Substitutions in a nanobody against a Bacillales post-transcriptional regulator

The target was a post-transcriptional regulator from Bacillales, possibly one domain of it: MPEHELMQCIEELCNSKAREFRMYGYENVTGEQVWACVSENYRRGWPRLNRLVNDIISLKANRFMNWLMLSVYKDDDDKNEKK

The starting nanobody, numbered sequentially along its chain, was: DVQLVESGGGVVQPGGSLRLSCVASGYTSSLSIIGWYRQAPGKEREKVAHILRLGFTVYADSAKGRFTISRDESKNTVYLQMNSLRPEDTAAYYCRASSLLTGRDYWGQGTLVTVSS

Here is the predicted structure of the unmutated complex.
């Protein structure tokens, strides 16, 4: 089944990218986070497969970490003390 | 052909919970990504969450920490557990399923969620 095998490959690429970032010293990076970062640019529609693969492979650690930090700040902005 | 049927919407008080279900039927083996979108009156439709075929999940910032997307493979069903609901969560909620190989998108007809006191 091509769709199932395709999705296996995509998730494994994301896991591999996460391992690469962990080798650079960025603890607790997961393939799920890599996918979240890459897929953020696909709000209007999913790309062709070759672009998707290239976007995962080419993701740089500094871009990923900037994305992650912005996500943390947004969560903190939602957590106001009401006292 | 793929059909999506949402259920589980309703009226709840702020702080309440609802669980939405999206049952997929037809040629579901072609589906890569299933997710939830919502549209409040007068606003653009926005992503709430999606789940990949093999388990990765993504949430919009407004949903993180409160909503959980999950999949029951045996029932071809995707759930959205919504906790700590707020009036701004009031919207029509739509299931969307997509194939990355074909580029096809499928939408359900929607289920209404109203959060009011």
């Amino acid at each position: 089944m091509p769709e199932h095998e395709l999705m296996q490959c995509i998730e494994e690429l994301c896991n591999s990218k996460a391992r690469e970032f962990r080798m650079y010293g960025y603890e607790n990076v997961t393939g799920e986070q890599v996918w979240a970062c890459v897929s953020e640019n696909y709000r209007r529609g999913w790309p062709r497969l070759n672009r998707l693969v290239n976007d995962i492979i080419s993701l740089k650690a500094n871009r990923f970490m900037n994305w992650l930090m912005l996500s943390v700040y947004k969560d903190d902005d939602d957590k106001n003390e009401k006292k | 052909d793929v059909q999506l049927v949402e259920s589980g919407g309703g009226v709840v008080q702020p702080g309440g919970s609802l669980r939405l279900s999206c049952v997929a039927s037809g040629y579901t083996s072609s589906l890569s990504i299933i997710g939830w979108y919502r549209q409040a009156p007068g606003k653009e439709r926005e992503k709430v969450a999606h789940i990949l075929r093999l388990g990765f999940t993504v949430y919009a910032d407004s949903a993180k920490g409160r909503f959980t997307i999950s999949r029951d493979e045996s029932k071809n069903t995707v759930y959205l557990q919504m906790n700590s609901l707020r009036p701004e969560d009031t919207a029509a909620y739509y299931c969307r399923a997509s194939s990355l190989l074909t580029g096809r998108d499928y939408w359900g007809q929607g289920t209404l969620v109203t959060v009011s006191s």

All structures and outcomes here were computed, and none was measured in an assay.

Trial 1 changed leucine 100 to phenylalanine in the binder's CDR3. The predicted hold on the target was much looser. Leu100 had rested against the target's Met7 and Trp46, with its backbone hydrogen-bonded to Glu3. The variant could not be placed reliably, so a poor fit for the larger, flat ring was only an inference.

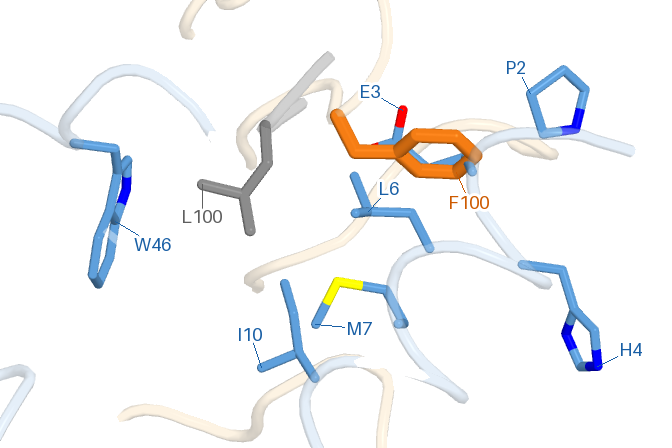
Leucine 100 to phenylalanine, overlaid on the earlier pose near target Glu3, Met7 and Trp46, with the old side chain gray, the new one orange and target residues blue. Only one of the repeated predictions is pictured each time, with dashes for its possible hydrogen bonds; some don't hold up in repeat predictions, and the text doesn't count them.

In trial 2, the CDR3 substitution of leucine 101 to isoleucine compromised predicted affinity. Leu101 had lain against the target's Glu3 and Leu6, and the variant had no dependable placement. Isoleucine is equally hydrophobic but branches closer to the backbone, which suggested that shape mattered here.

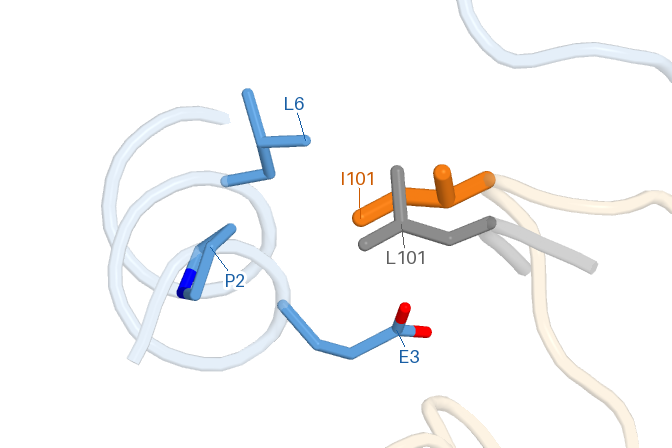
Leucine 101 to isoleucine, beside target Pro2, Glu3 and Leu6.

Trial 3, phenylalanine 56 to tyrosine in CDR2, was flagged as probably far looser than the baseline in the prediction. Phe56 had nestled among the target's Glu11, Cys14, Gly31, Glu32 and Trp35. The variant's position was uncertain, but this site may have had no room or partner for an added hydroxyl.

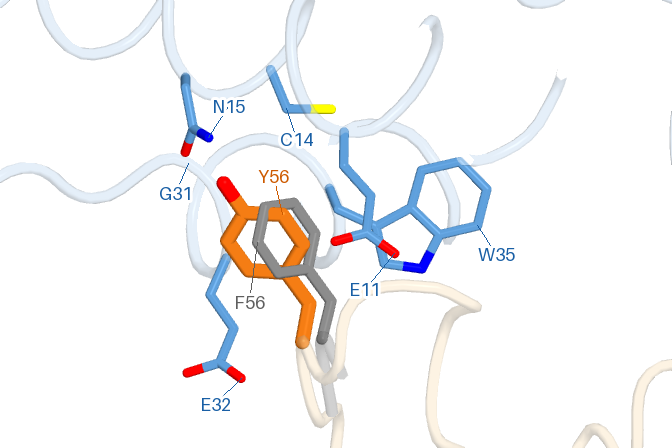
Phenylalanine 56 to tyrosine, overlaid on the earlier pose near target Glu11, Cys14 and Trp35.

Against the baseline, leucine 100 to proline in trial 4 likely lost on predicted binding. No trustworthy complex emerged. Proline lacks a backbone NH and has less reach than leucine, so it could have disturbed both the bond to the target's Glu3 and the contact with Met7 and Trp46.

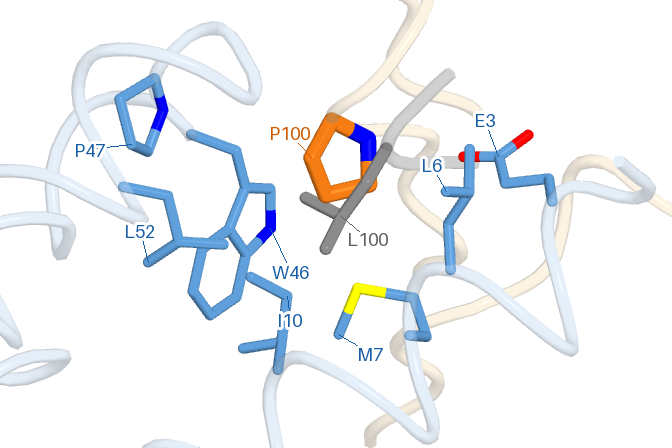
Leucine 100 to proline, near target Glu3, Met7 and Trp46.

Trial 5 looked at serine 30 to proline in CDR1, and the predicted call was essentially no change in binding. Both residues only grazed the target's Glu3, so there seemed to be little to gain or lose.

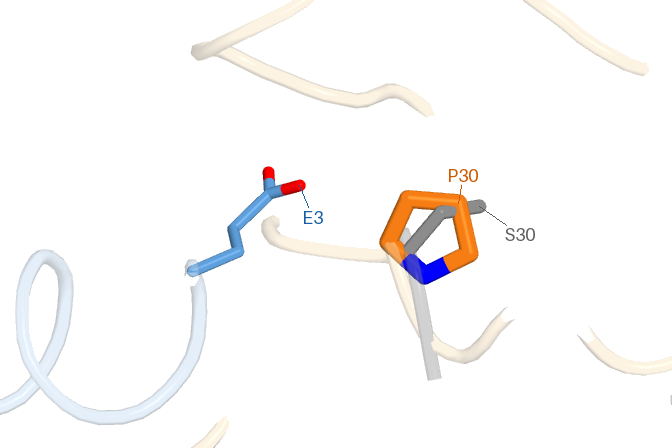
Serine 30 to proline, with target Glu3.

In trial 6, serine 30 to isoleucine kept predicted binding about steady. The larger hydrophobic side chain still only brushed the target's Glu3, and Ser30 stayed in the baseline.

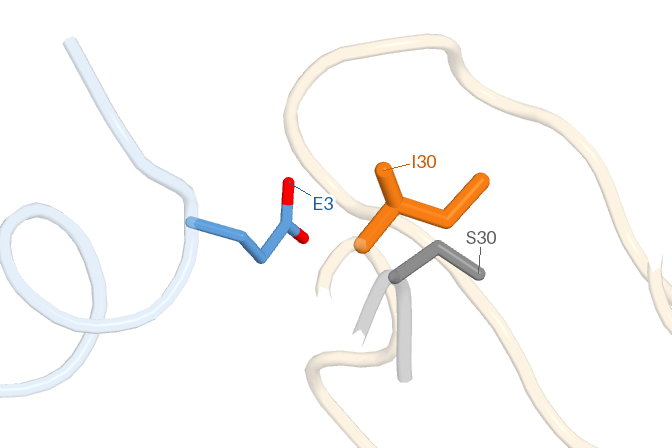
Serine 30 to isoleucine, with target Glu3.

Trial 7 changed serine 29 to tyrosine in CDR1, and the modelled hold was much looser. Ser29 had made only a glancing contact with the target's Glu3, and the variant could not be positioned with confidence. That faint contact did not explain the loss, though a bulky ring might have crowded the loop.

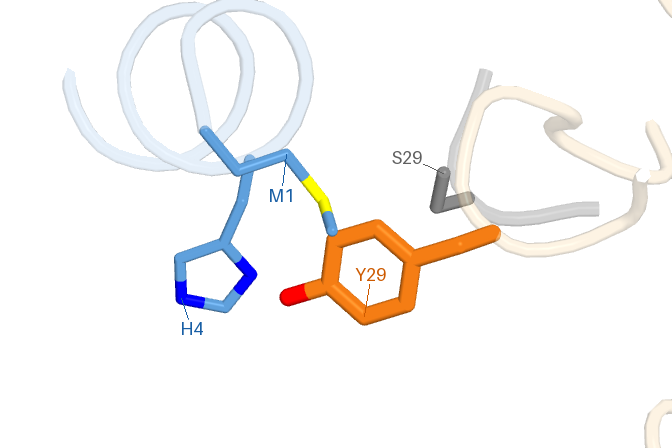
Serine 29 to tyrosine, overlaid on the earlier pose near target Met1 and His4.

In trial 8, phenylalanine 56 to glutamate severely compromised predicted affinity and left the binder's placement unresolved. It removed the ring that had met the target's Cys14 and Trp35 and would have put a negative charge near Glu11 and Glu32. Together with the tyrosine result, this suggested a site that preferred a wholly nonpolar side chain.

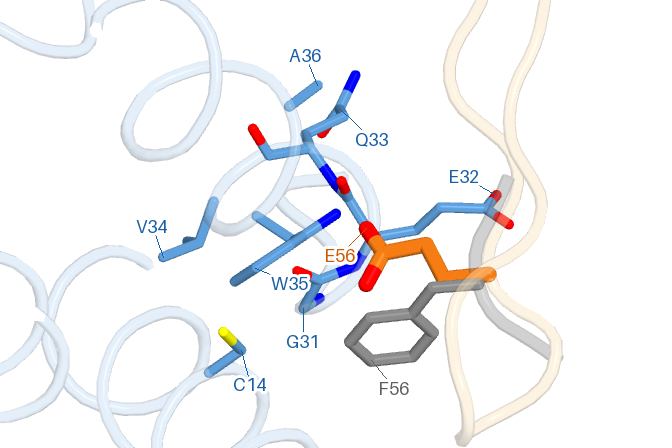
Phenylalanine 56 to glutamate, overlaid on the earlier pose near target Cys14, Glu32 and Trp35.

Trial 9, arginine 53 to isoleucine in CDR2, was flagged as probably far tighter than the baseline in the prediction. Both residues lay against the target's His4 and Met7, so no new partner accounted for the gain. Arginine had formed no salt bridge there, and a compact hydrophobic side chain plausibly suited the methionine better than a long, charged one. Ile53 entered the baseline.

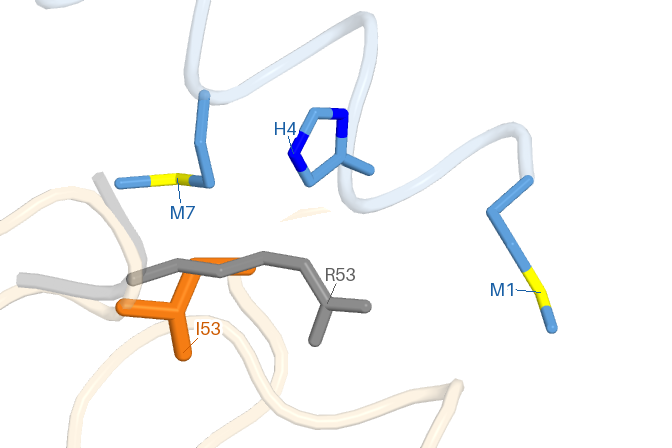
Arginine 53 to isoleucine, beside target His4 and Met7.

Against this new baseline, leucine 100 to phenylalanine in trial 10 likely lost heavily on predicted binding. Leu100 now touched the target's Leu52 as well as Met7 and Trp46, and kept its backbone bond to Glu3. The variant again had no reliable placement, which reinforced the inference that leucine's shape fitted this patch.

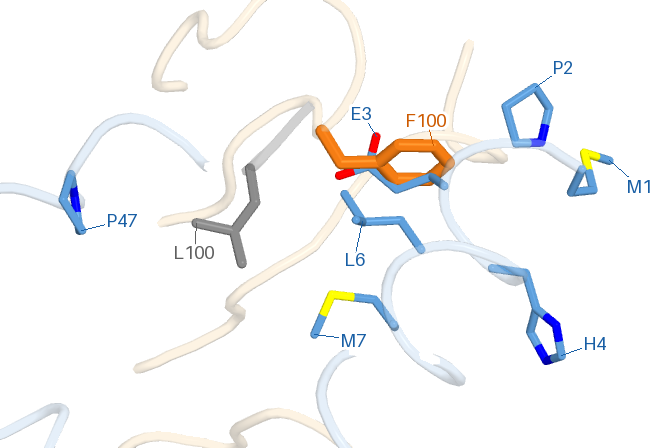
Leucine 100 to phenylalanine, overlaid on the earlier pose near target Glu3, Leu6 and Met7.

Trial 11 looked at glycine 103 to glutamate in CDR3, and the predicted call was enhanced binding. Glycine had made no consistent contact, whereas glutamate just reached the target's Arg48. Attraction between the opposite charges may have helped, although the contact was faint and the binder's Ile53 lost touch with the target's His4. Glu103 was carried forward.

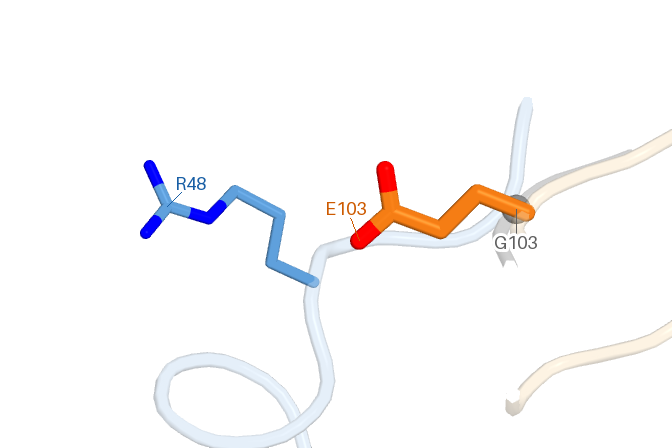
Glycine 103 to glutamate, with target Arg48.

In trial 12, threonine 57 to tyrosine in CDR2 sharply lowered predicted binding. The backbone hydrogen bond to the target's Glu32 was present before and after, so the contacts left the drop unexplained.

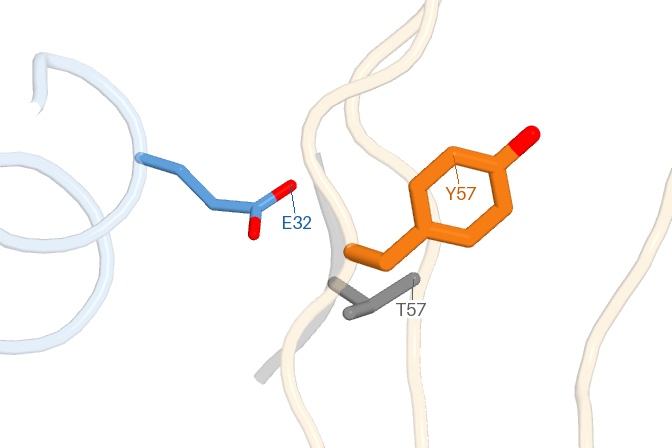
Threonine 57 to tyrosine, with target Glu32.

Trial 13 changed leucine 54 to alanine in CDR2, and the predicted hold was tighter. Leucine had touched the target's His4, Met7 and Gln8, while alanine touched Met7, Gln8 and Glu11. The binder's Leu52 gained contact with Glu11, Ile53 regained His4, and the Gly55 backbone formed a hydrogen bond to Glu11. The smaller side chain apparently let the loop settle against the target helix, and Ala54 joined the baseline.

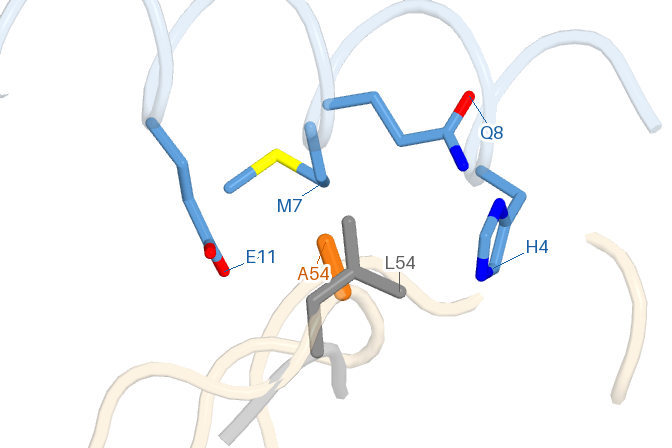
Leucine 54 to alanine, beside target His4, Met7, Gln8 and Glu11.

In trial 14, serine 30 to asparagine left predicted affinity about the same and was not kept. Like serine, proline and isoleucine, asparagine only skimmed the target's Glu3, consistent with a tolerant position at the rim.

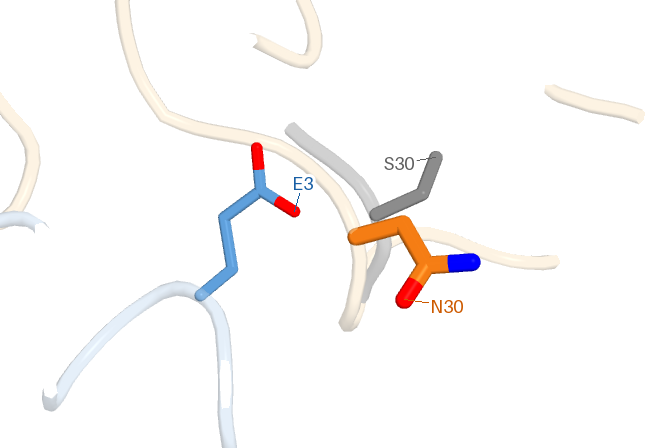
Serine 30 to asparagine, with target Glu3.

Trial 15, alanine 54 to histidine, was flagged as probably looser than the baseline in the prediction. Histidine kept the contacts with the target's Met7, Gln8 and Glu11 and added a hydrogen bond to the His4 backbone, while the binder's Ile33 reached Trp35. However, the binder's Gly55 and Phe56 lost their backbone bonds to Glu11, and Leu101 lost its side-chain contact with Glu3. As with leucine, bulk here seemed to keep the loop from seating fully.

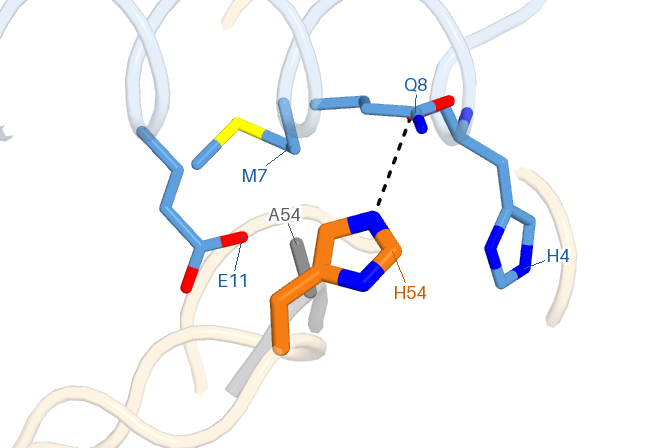
Alanine 54 to histidine, beside target His4, Met7, Gln8 and Glu11.

Against the baseline, isoleucine 33 to tryptophan in trial 16 likely lost on predicted binding. Both versions of this CDR1 residue leaned on the target's Trp46. The much larger ring gained no new partner, and the contacts did not show why it fared worse.

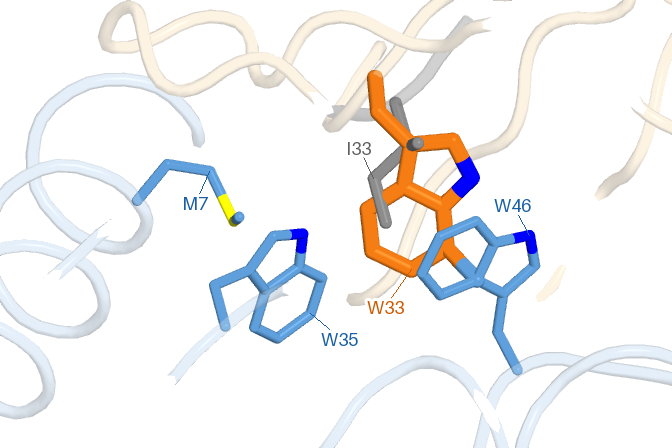
Isoleucine 33 to tryptophan, near target Met7, Trp35 and Trp46.

Trial 17 looked at serine 32 to tyrosine in CDR1, and the predicted call was greatly reduced binding. Tyrosine kept serine's contacts with the target's Glu3 and Met7 and added a hydrogen bond to Glu3. Yet the binder's Ala54 came away from Met7 and Gln8, and Gly55 lost its backbone bond to Glu11. The ring probably wedged CDR2 off the helix, costing more than the new bond offered.

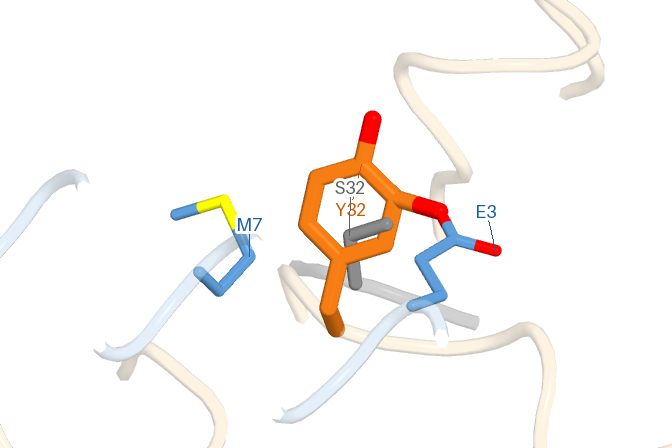
Serine 32 to tyrosine, beside target Glu3 and Met7.

In trial 18, valine 58 to alanine in CDR2 raised predicted binding. Both residues met the target's Ala36. With alanine, the binder's framework Lys47 also hydrogen-bonded to the target's Tyr42 backbone and lay against Trp46, while the binder's His50 gained close contact with Trp35. Trimming the side chain may have allowed this face to approach more closely, and Ala58 was carried forward.

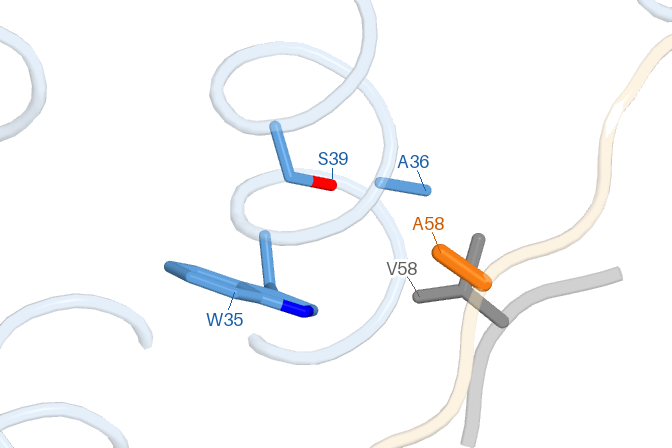
Valine 58 to alanine, near target Trp35, Ala36 and Ser39.

Trial 19 changed serine 29 to threonine, and the predicted hold was neither tighter nor looser. Each made only marginal contact with the target's Glu3. The position seemed to accept a small increase in size, though not tyrosine's bulk, and Ser29 stayed.

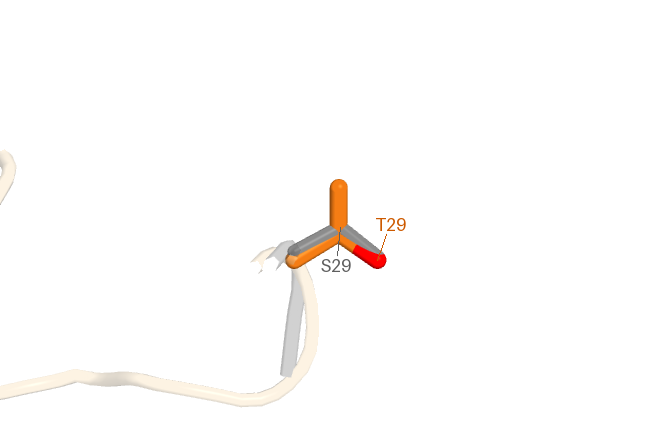
Serine 29 to threonine, with no target residue close enough to be drawn.

The best design came from trial 18 and combined Ile53, Ala54, Ala58 and Glu103. It had a confidently modelled interface and was predicted to bind far better than the start. Its sequence was: DVQLVESGGGVVQPGGSLRLSCVASGYTSSLSIIGWYRQAPGKEREKVAHILIAGFTAYADSAKGRFTISRDESKNTVYLQMNSLRPEDTAAYYCRASSLLTERDYWGQGTLVTVSS

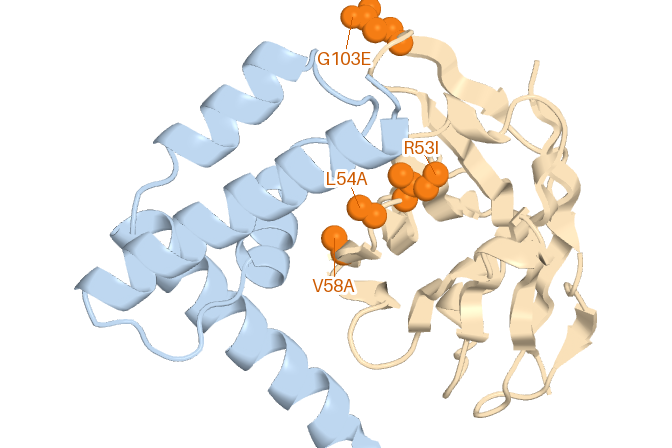
The final complex, with the target pale blue, the binder pale orange and the side chains that differ from the start as orange spheres.

Overall, the predictions favored closely fitted hydrophobic side chains over the target's Met7, Trp35 and Trp46. On the binder, Ile53 covered Met7 and His4, Phe56 and Leu52 met Trp35, Leu100 spanned Met7 and Trp46, Ile33 met Trp46, and Leu101 lay against Leu6. Small residues were favored at binder positions 32, 54 and 58, apparently leaving room for their neighbors to reach the target.

Polar contacts surrounded this core. The target's Glu3 was hydrogen-bonded to the binder's Ser32, Ser99 and CDR3 backbone, Glu11 to the Gly55 and Phe56 backbones, and Glu32 to Thr57. An acidic residue suited binder position 103, which formed a salt bridge with the target's Arg48 in the final model. Position 30 was indifferent to everything tried.

The predictions disfavored large aromatic replacements at binder positions 29, 32, 33, 54, 57 and 100, a hydroxyl or negative charge at 56, proline at 100 and isoleucine at 101. They favored preserving the CDR2 backbone bonds to the target's Glu11 over gaining a hydrogen bond through a bulkier side chain.